# Designing a minibinder against a Halobellus DUF7344 protein

The target was a DUF7344 domain-containing protein from Halobellus.

Target sequence: MADDQEGQSKSGETADADETPWLADDQFYRALASTRRRRLLSFVIEHSDSTVDELATVLAGWETTETGAMATVGDHDRIALELVHSHLPLLEDLGLVEYDADTGVVRAEDVDAAVEDLITRSIEAEQPSQS

Starting binder: MSFAEKFRELQKAMEEGDVEKVKELLSRLSDPEVAVAALLFAEYFDPSENPELERVFREAFKKYLRELQ

All structures and outcomes here were computed predictions, not measurements.

## Candidate 1

The binder received E to L at position 43 and K to N at position 62. Loop residue E43 had hydrogen-bonded to target T35 and formed a salt bridge with R38, while K62, in helix 4, had grazed target D25.

The modelled interface deteriorated sharply, leaving no reliable pose. Leucine cannot replace glutamate's polar bonds, a plausible cause, although the edits were not separated.

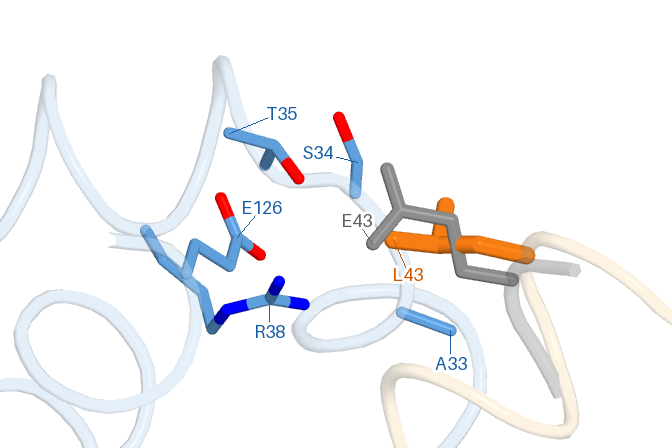
E to L at position 43, overlaid on the starting pose near target T35 and R38, with the old side chain gray, the new one orange and target residues blue. Here and below, any dashes link polar atoms that lie close in one sampled model; only those that persist from model to model count as bonds in the text.

## Candidate 2

The edits were A to I at position 35, in helix 3, and A to S at position 42, in the following loop. These alanines had rested against target L118 and Y29, respectively.

The modelled interface deteriorated, and the binder's placement became uncertain. Either larger side chain may have crowded a close fit.

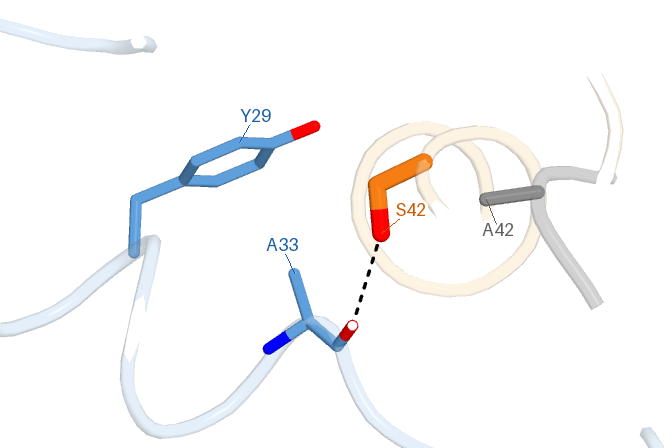
A to S at position 42, beside target Y29 and A33.

## Candidate 3

This candidate combined A to Y at position 35, F to Y at position 57 and L to V at position 68. On the target, A35 had touched L118, F57 had brushed Y29 and L68 had met A114.

A large deterioration of the modelled interface followed, with no dependable pose. Tyrosine may have been too bulky for position 35, but the other edits could have contributed.

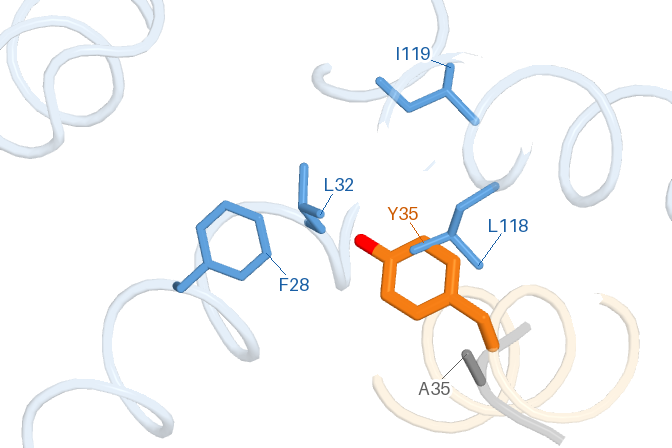
A to Y at position 35, overlaid on the starting pose near target F28, L32, L118 and I119.

## Candidate 4

Helix 4 received E to D at position 54 and K to F at position 62. E54 had lacked a steady partner, and K62 had only skimmed target D25.

The modelled interface improved, and this candidate replaced the starting design as the incumbent. D54 formed a salt bridge with target R30, and F62 lay against target L23, D25 and Y29. Charge pairing and aromatic packing could both have helped, outweighing the loss of binder E43's salt bridge to target R38.

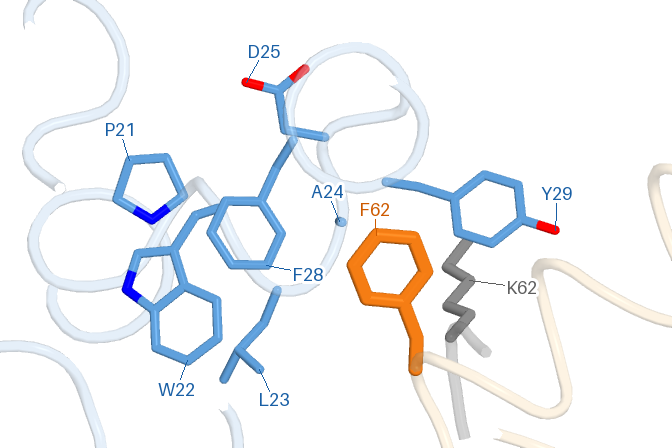
K to F at position 62, among target L23, D25, F28 and Y29.

## Candidate 5

The sole edit was A to Y at position 42, where alanine had sat against target Y29.

The modelled interface deteriorated greatly. Y42 reached target Y29, R30 and A33 and hydrogen-bonded to R30, but binder D54 lost its salt bridge to that arginine, and binder A35 left target L118. The ring probably made its contacts by disturbing others.

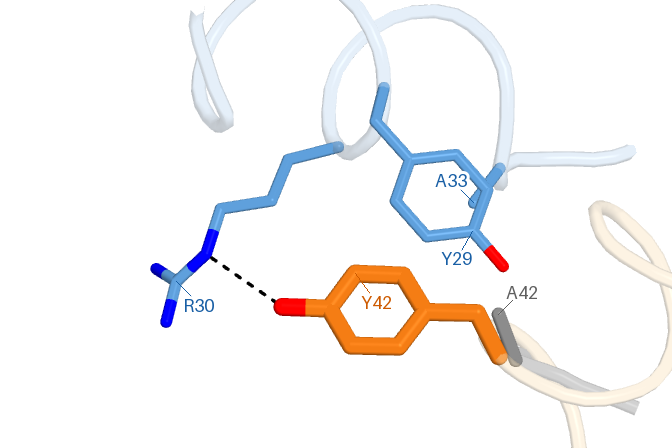
A to Y at position 42, near target Y29, R30 and A33.

## Candidate 6

V to Y at position 36 accompanied F to K at position 61. V36, in helix 3, had touched target R121 and S122; F61, in helix 4, had nestled among target F28, Y29, L32 and L118.

The modelled interface deteriorated severely, and no trustworthy pose emerged. Burying a charge in that hydrophobic patch was probably costly, though tyrosine's bulk may also have mattered.

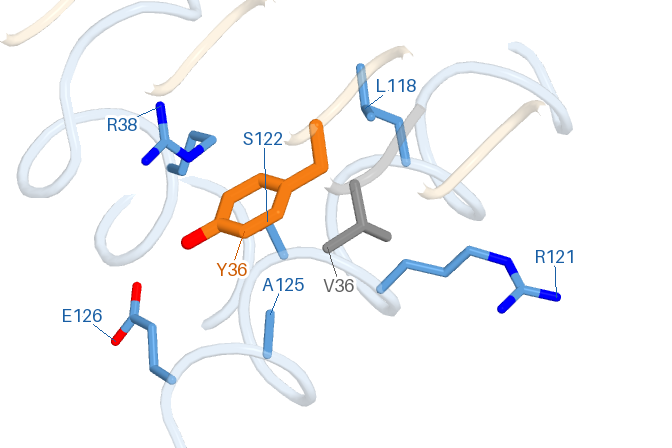
V to Y at position 36, near target L118, R121 and S122.

## Candidate 7

Next came A to G at position 42, removing the methyl group that had contacted target Y29.

The modelled interface improved, giving a new incumbent. G42 only grazed target Y29 and A33, while binder L40 gained contact with target A125. Together with the serine and tyrosine results, this suggested a cramped site, or a loop that benefited from glycine's backbone freedom.

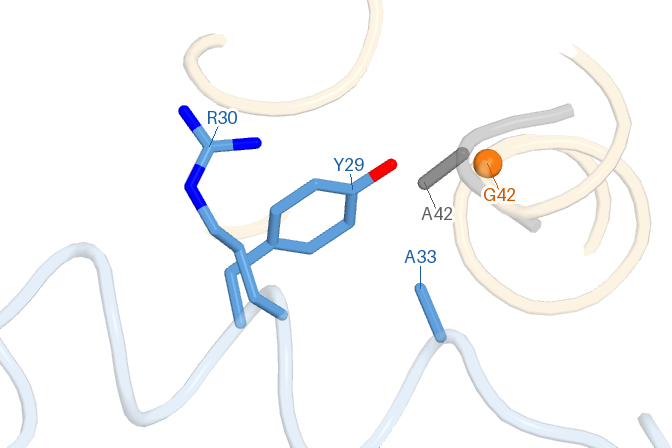
A to G at position 42, beside target Y29, R30 and A33.

## Candidate 8

The edits were Q to R at position 11, in helix 1, and L to M at position 40, in helix 3. Q11 had made no lasting target contact; L40 had leaned on target S122 and A125.

Again the modelled interface improved, and both edits were carried forward. M40 kept leucine's partners, and R11 just reached target A125. Flexible methionine may have fitted better, but the contacts did not clearly explain the gain.

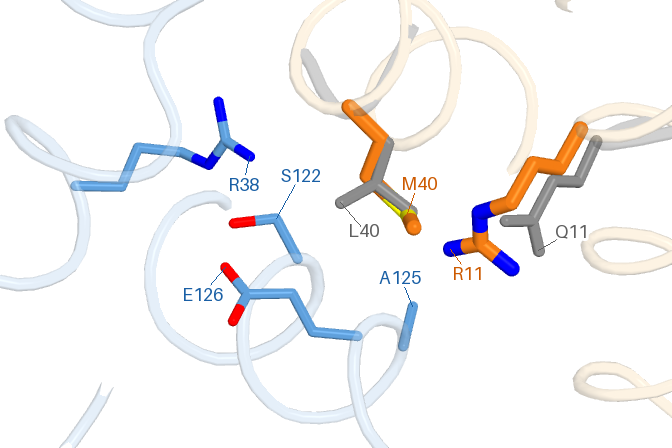
L to M at position 40 and Q to R at position 11, with target R38, S122, A125 and E126.

## Candidate 9

This candidate carried E to V at position 9, E to R at position 20 and P to E at position 32. Neither glutamate, in helices 1 and 2, had steadily touched the target. P32, in helix 3, had brushed target L118 and R121.

The result was an improved modelled interface and a new incumbent. E32 formed a salt bridge with target R121, despite lying near the like-charged D117, while V9 and R20 found no steady partners. The bridge was the likeliest contributor, though it was not tested alone. Binder E43 meanwhile lost its hydrogen bonds to target T35.

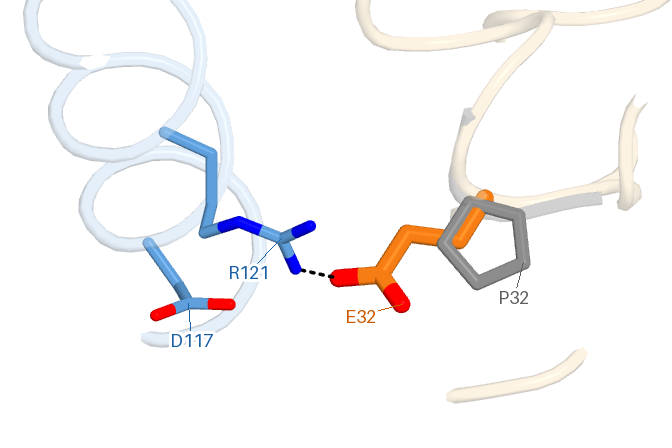
P to E at position 32, near target D117 and R121.

## Candidate 10

F to L at position 41 was paired with L to S at position 68. F41 had lacked steady target contact, whereas L68, late in helix 4, had covered target A114.

The modelled interface deteriorated. L41 also found no partner, S68 scarcely reached target A114, and binder L65 lost target W22. Serine probably weakened this hydrophobic edge, although L41 could have altered the binder's own packing.

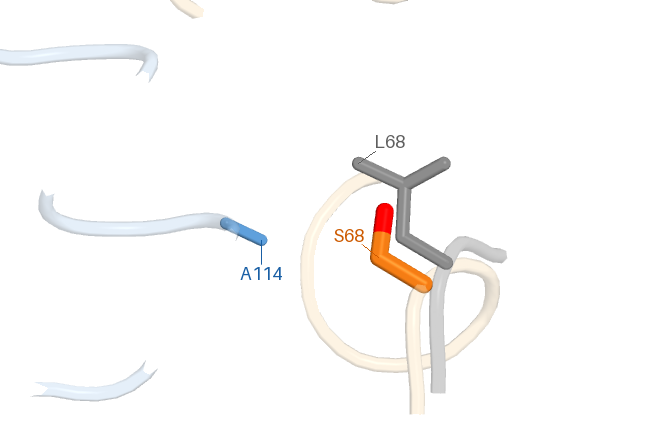
L to S at position 68, beside target A114.

## Candidate 11

The edits were E to W at position 32 and P to A at position 47. E32 had paired with target R121, and loop residue P47 had grazed target R30.

The modelled interface deteriorated markedly. W32 lay against R121 without a salt bridge, and A47 still grazed R30. Packing apparently could not replace charge pairing, though losing proline's rigidity may also have hurt.

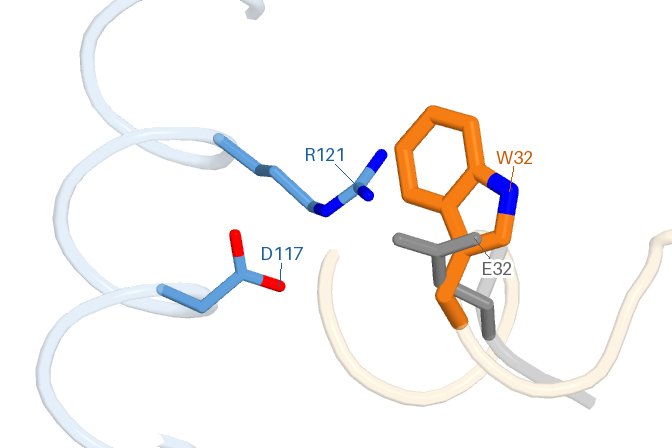
E to W at position 32, near target D117 and R121.

## Candidate 12

Helix 4 received R to M at position 58 and F to K at position 62. R58 had touched target Y29 and formed a salt bridge with D26; F62 had covered target L23, D25, D26 and Y29.

A steep deterioration of the modelled interface resulted. M58 retained the packing, and K62 took over the bridge to D26. The missing aromatic surface was therefore a likely cause, though not an isolated one.

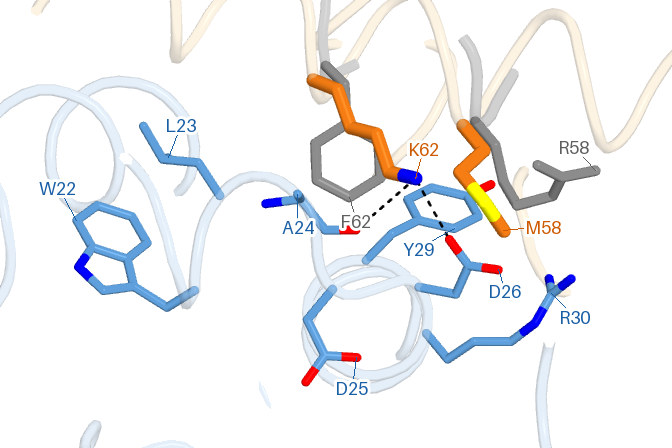
F to K at position 62 and R to M at position 58, near target L23, D25, D26 and Y29.

## Candidate 13

The only edit was F to W at position 62, whose ring had spanned target L23, D25, D26 and Y29.

The modelled interface deteriorated. W62 touched target D25 and F28 instead, and binder L65 lost target W22 and L118. The larger ring seemingly could not occupy phenylalanine's place without unsettling its neighbour.

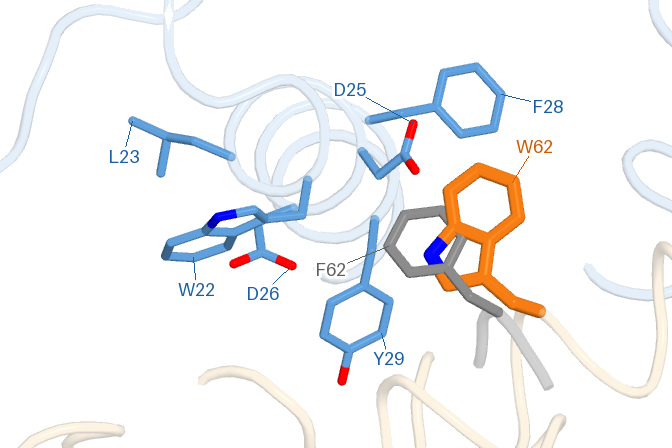
F to W at position 62, among target W22, L23, D25, F28 and Y29.

## Candidate 14

D to L at position 54 came with L to N at position 65. D54 had paired with target R30, and L65, in helix 4, had sat among target W22, A114, V115 and L118.

Here the modelled interface deteriorated heavily. L54 touched target Y29, while N65 held no steady contact. Losing the salt bridge and placing a polar amide at a hydrophobic site probably both carried a cost.

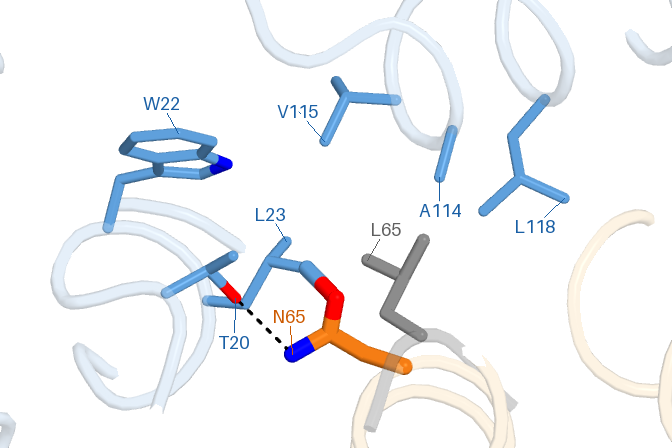
L to N at position 65, near target W22, A114, V115 and L118.

## Candidate 15

The edits were A to W at position 4, in helix 1, and R to F at position 66, in helix 4. A4 had no steady partner; R66 had touched target L23 and hydrogen-bonded to its backbone.

The modelled interface deteriorated. W4 reached target P128, but F66 made no lasting contact. The new peripheral packing apparently did not compensate for losing the hold on L23.

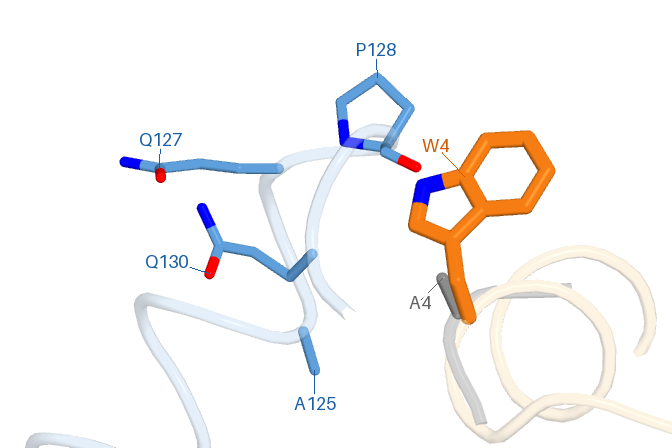
A to W at position 4, near target A125, Q127, P128 and Q130.

## Candidate 16

This candidate tested F to M at position 62, replacing the ring that had lain across target L23, D25, D26 and Y29.

The modelled interface deteriorated substantially. M62 kept only D25, and binder R66 lost its hydrogen bond to target L23. Hydrophobicity alone seemed insufficient; phenylalanine's flat shape probably mattered.

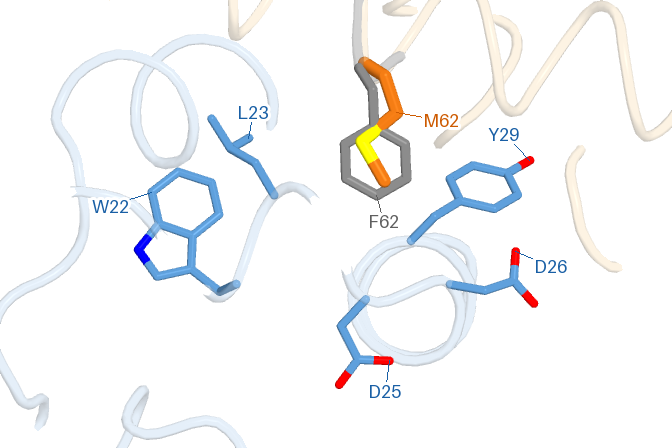
F to M at position 62, near target L23, D25, D26 and Y29.

## Candidate 17

Helix 3 received V to W at position 36 and L to V at position 39. V36 had contacted target R121 and S122, and L39 had fitted among target Y29, L32, R38 and L118.

The modelled interface deteriorated drastically, without a credible pose. Tryptophan may have overfilled one site, valine may have underfilled the other, or both.

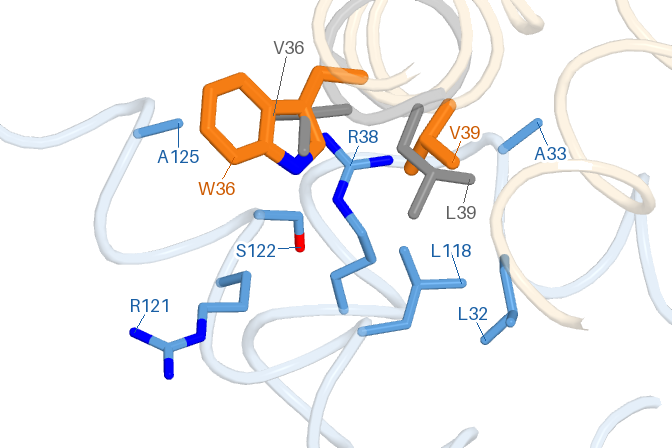
L to V at position 39 and V to W at position 36, near target L32, R38, L118, R121 and S122.

## Candidate 18

The edit was K to R at position 21, in helix 2, where lysine had no steady target contact.

The modelled interface was essentially unchanged, and the incumbent stayed. R21 also made no contact, so this charge-preserving edit presumably had little to affect.

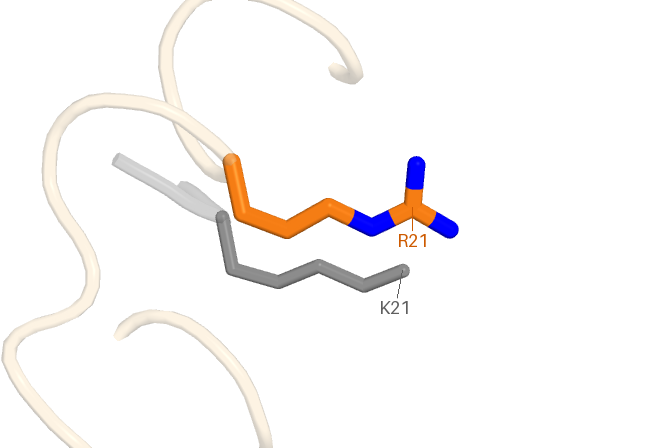
K to R at position 21, with no target residue close enough to draw.

## Candidate 19

R to K at position 58 joined F to K at position 62. R58 had formed a salt bridge with target D26 and touched Y29; F62 had covered target L23, D25, D26 and Y29.

The modelled interface deteriorated by a wide margin. K58 preserved arginine's contacts, but K62 touched only D25, and binder R66 lost its hydrogen bond to target L23. This pointed to the missing phenylalanine, consistent with the methionine result.

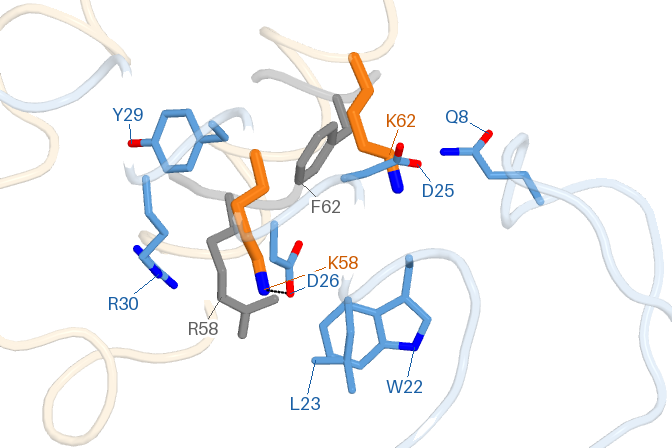
F to K at position 62 and R to K at position 58, near target L23, D25, D26 and Y29.

## The resulting design

Candidate 9 was the overall best, with a confidently modelled interface greatly improved over the start. It retained the edits from candidates 4, 7, 8 and 9.

Final binder: MSFAEKFRVLRKAMEEGDVRKVKELLSRLSDEEVAVAALMFGEYFDPSENPELDRVFREAFFKYLRELQ

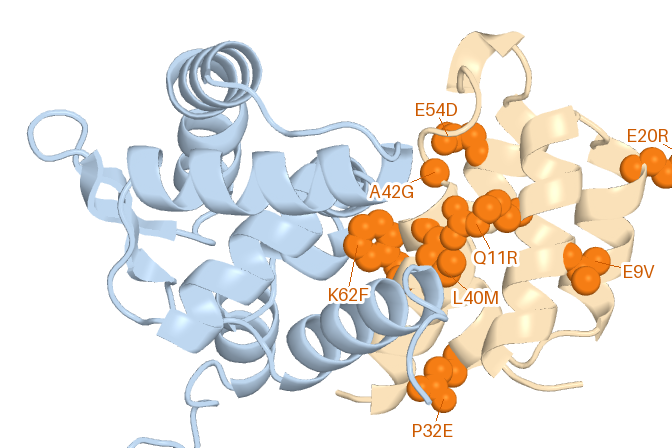
The final complex, with the target pale blue, the binder pale orange and side chains differing from the start as orange spheres.

## What the predictions favored

The predictions favored a hydrophobic face built from binder helices 3 and 4. Binder L39 and F61 met target Y29 and L118, while binder L65 and L68 covered the patch around target W22 and A114. Single edits gave the clearest preferences: phenylalanine over tryptophan or methionine at position 62, and glycine over alanine or tyrosine at position 42.

Evidence elsewhere came from combined edits and was less certain. It favored compact side chains at binder positions 35 and 36, and methionine at 40. Around the hydrophobic centre, binder E32, D54, R58 and E43 paired with target R121, R30, D26 and R37, respectively, and binder R66 hydrogen-bonded to the backbone of target L23.

The predictions disfavored bulky rings at binder positions 35, 36 and 42, polar replacements at 61, 62, 65 and 68, and trading the rim's salt bridges or hydrogen bonds for hydrophobic side chains.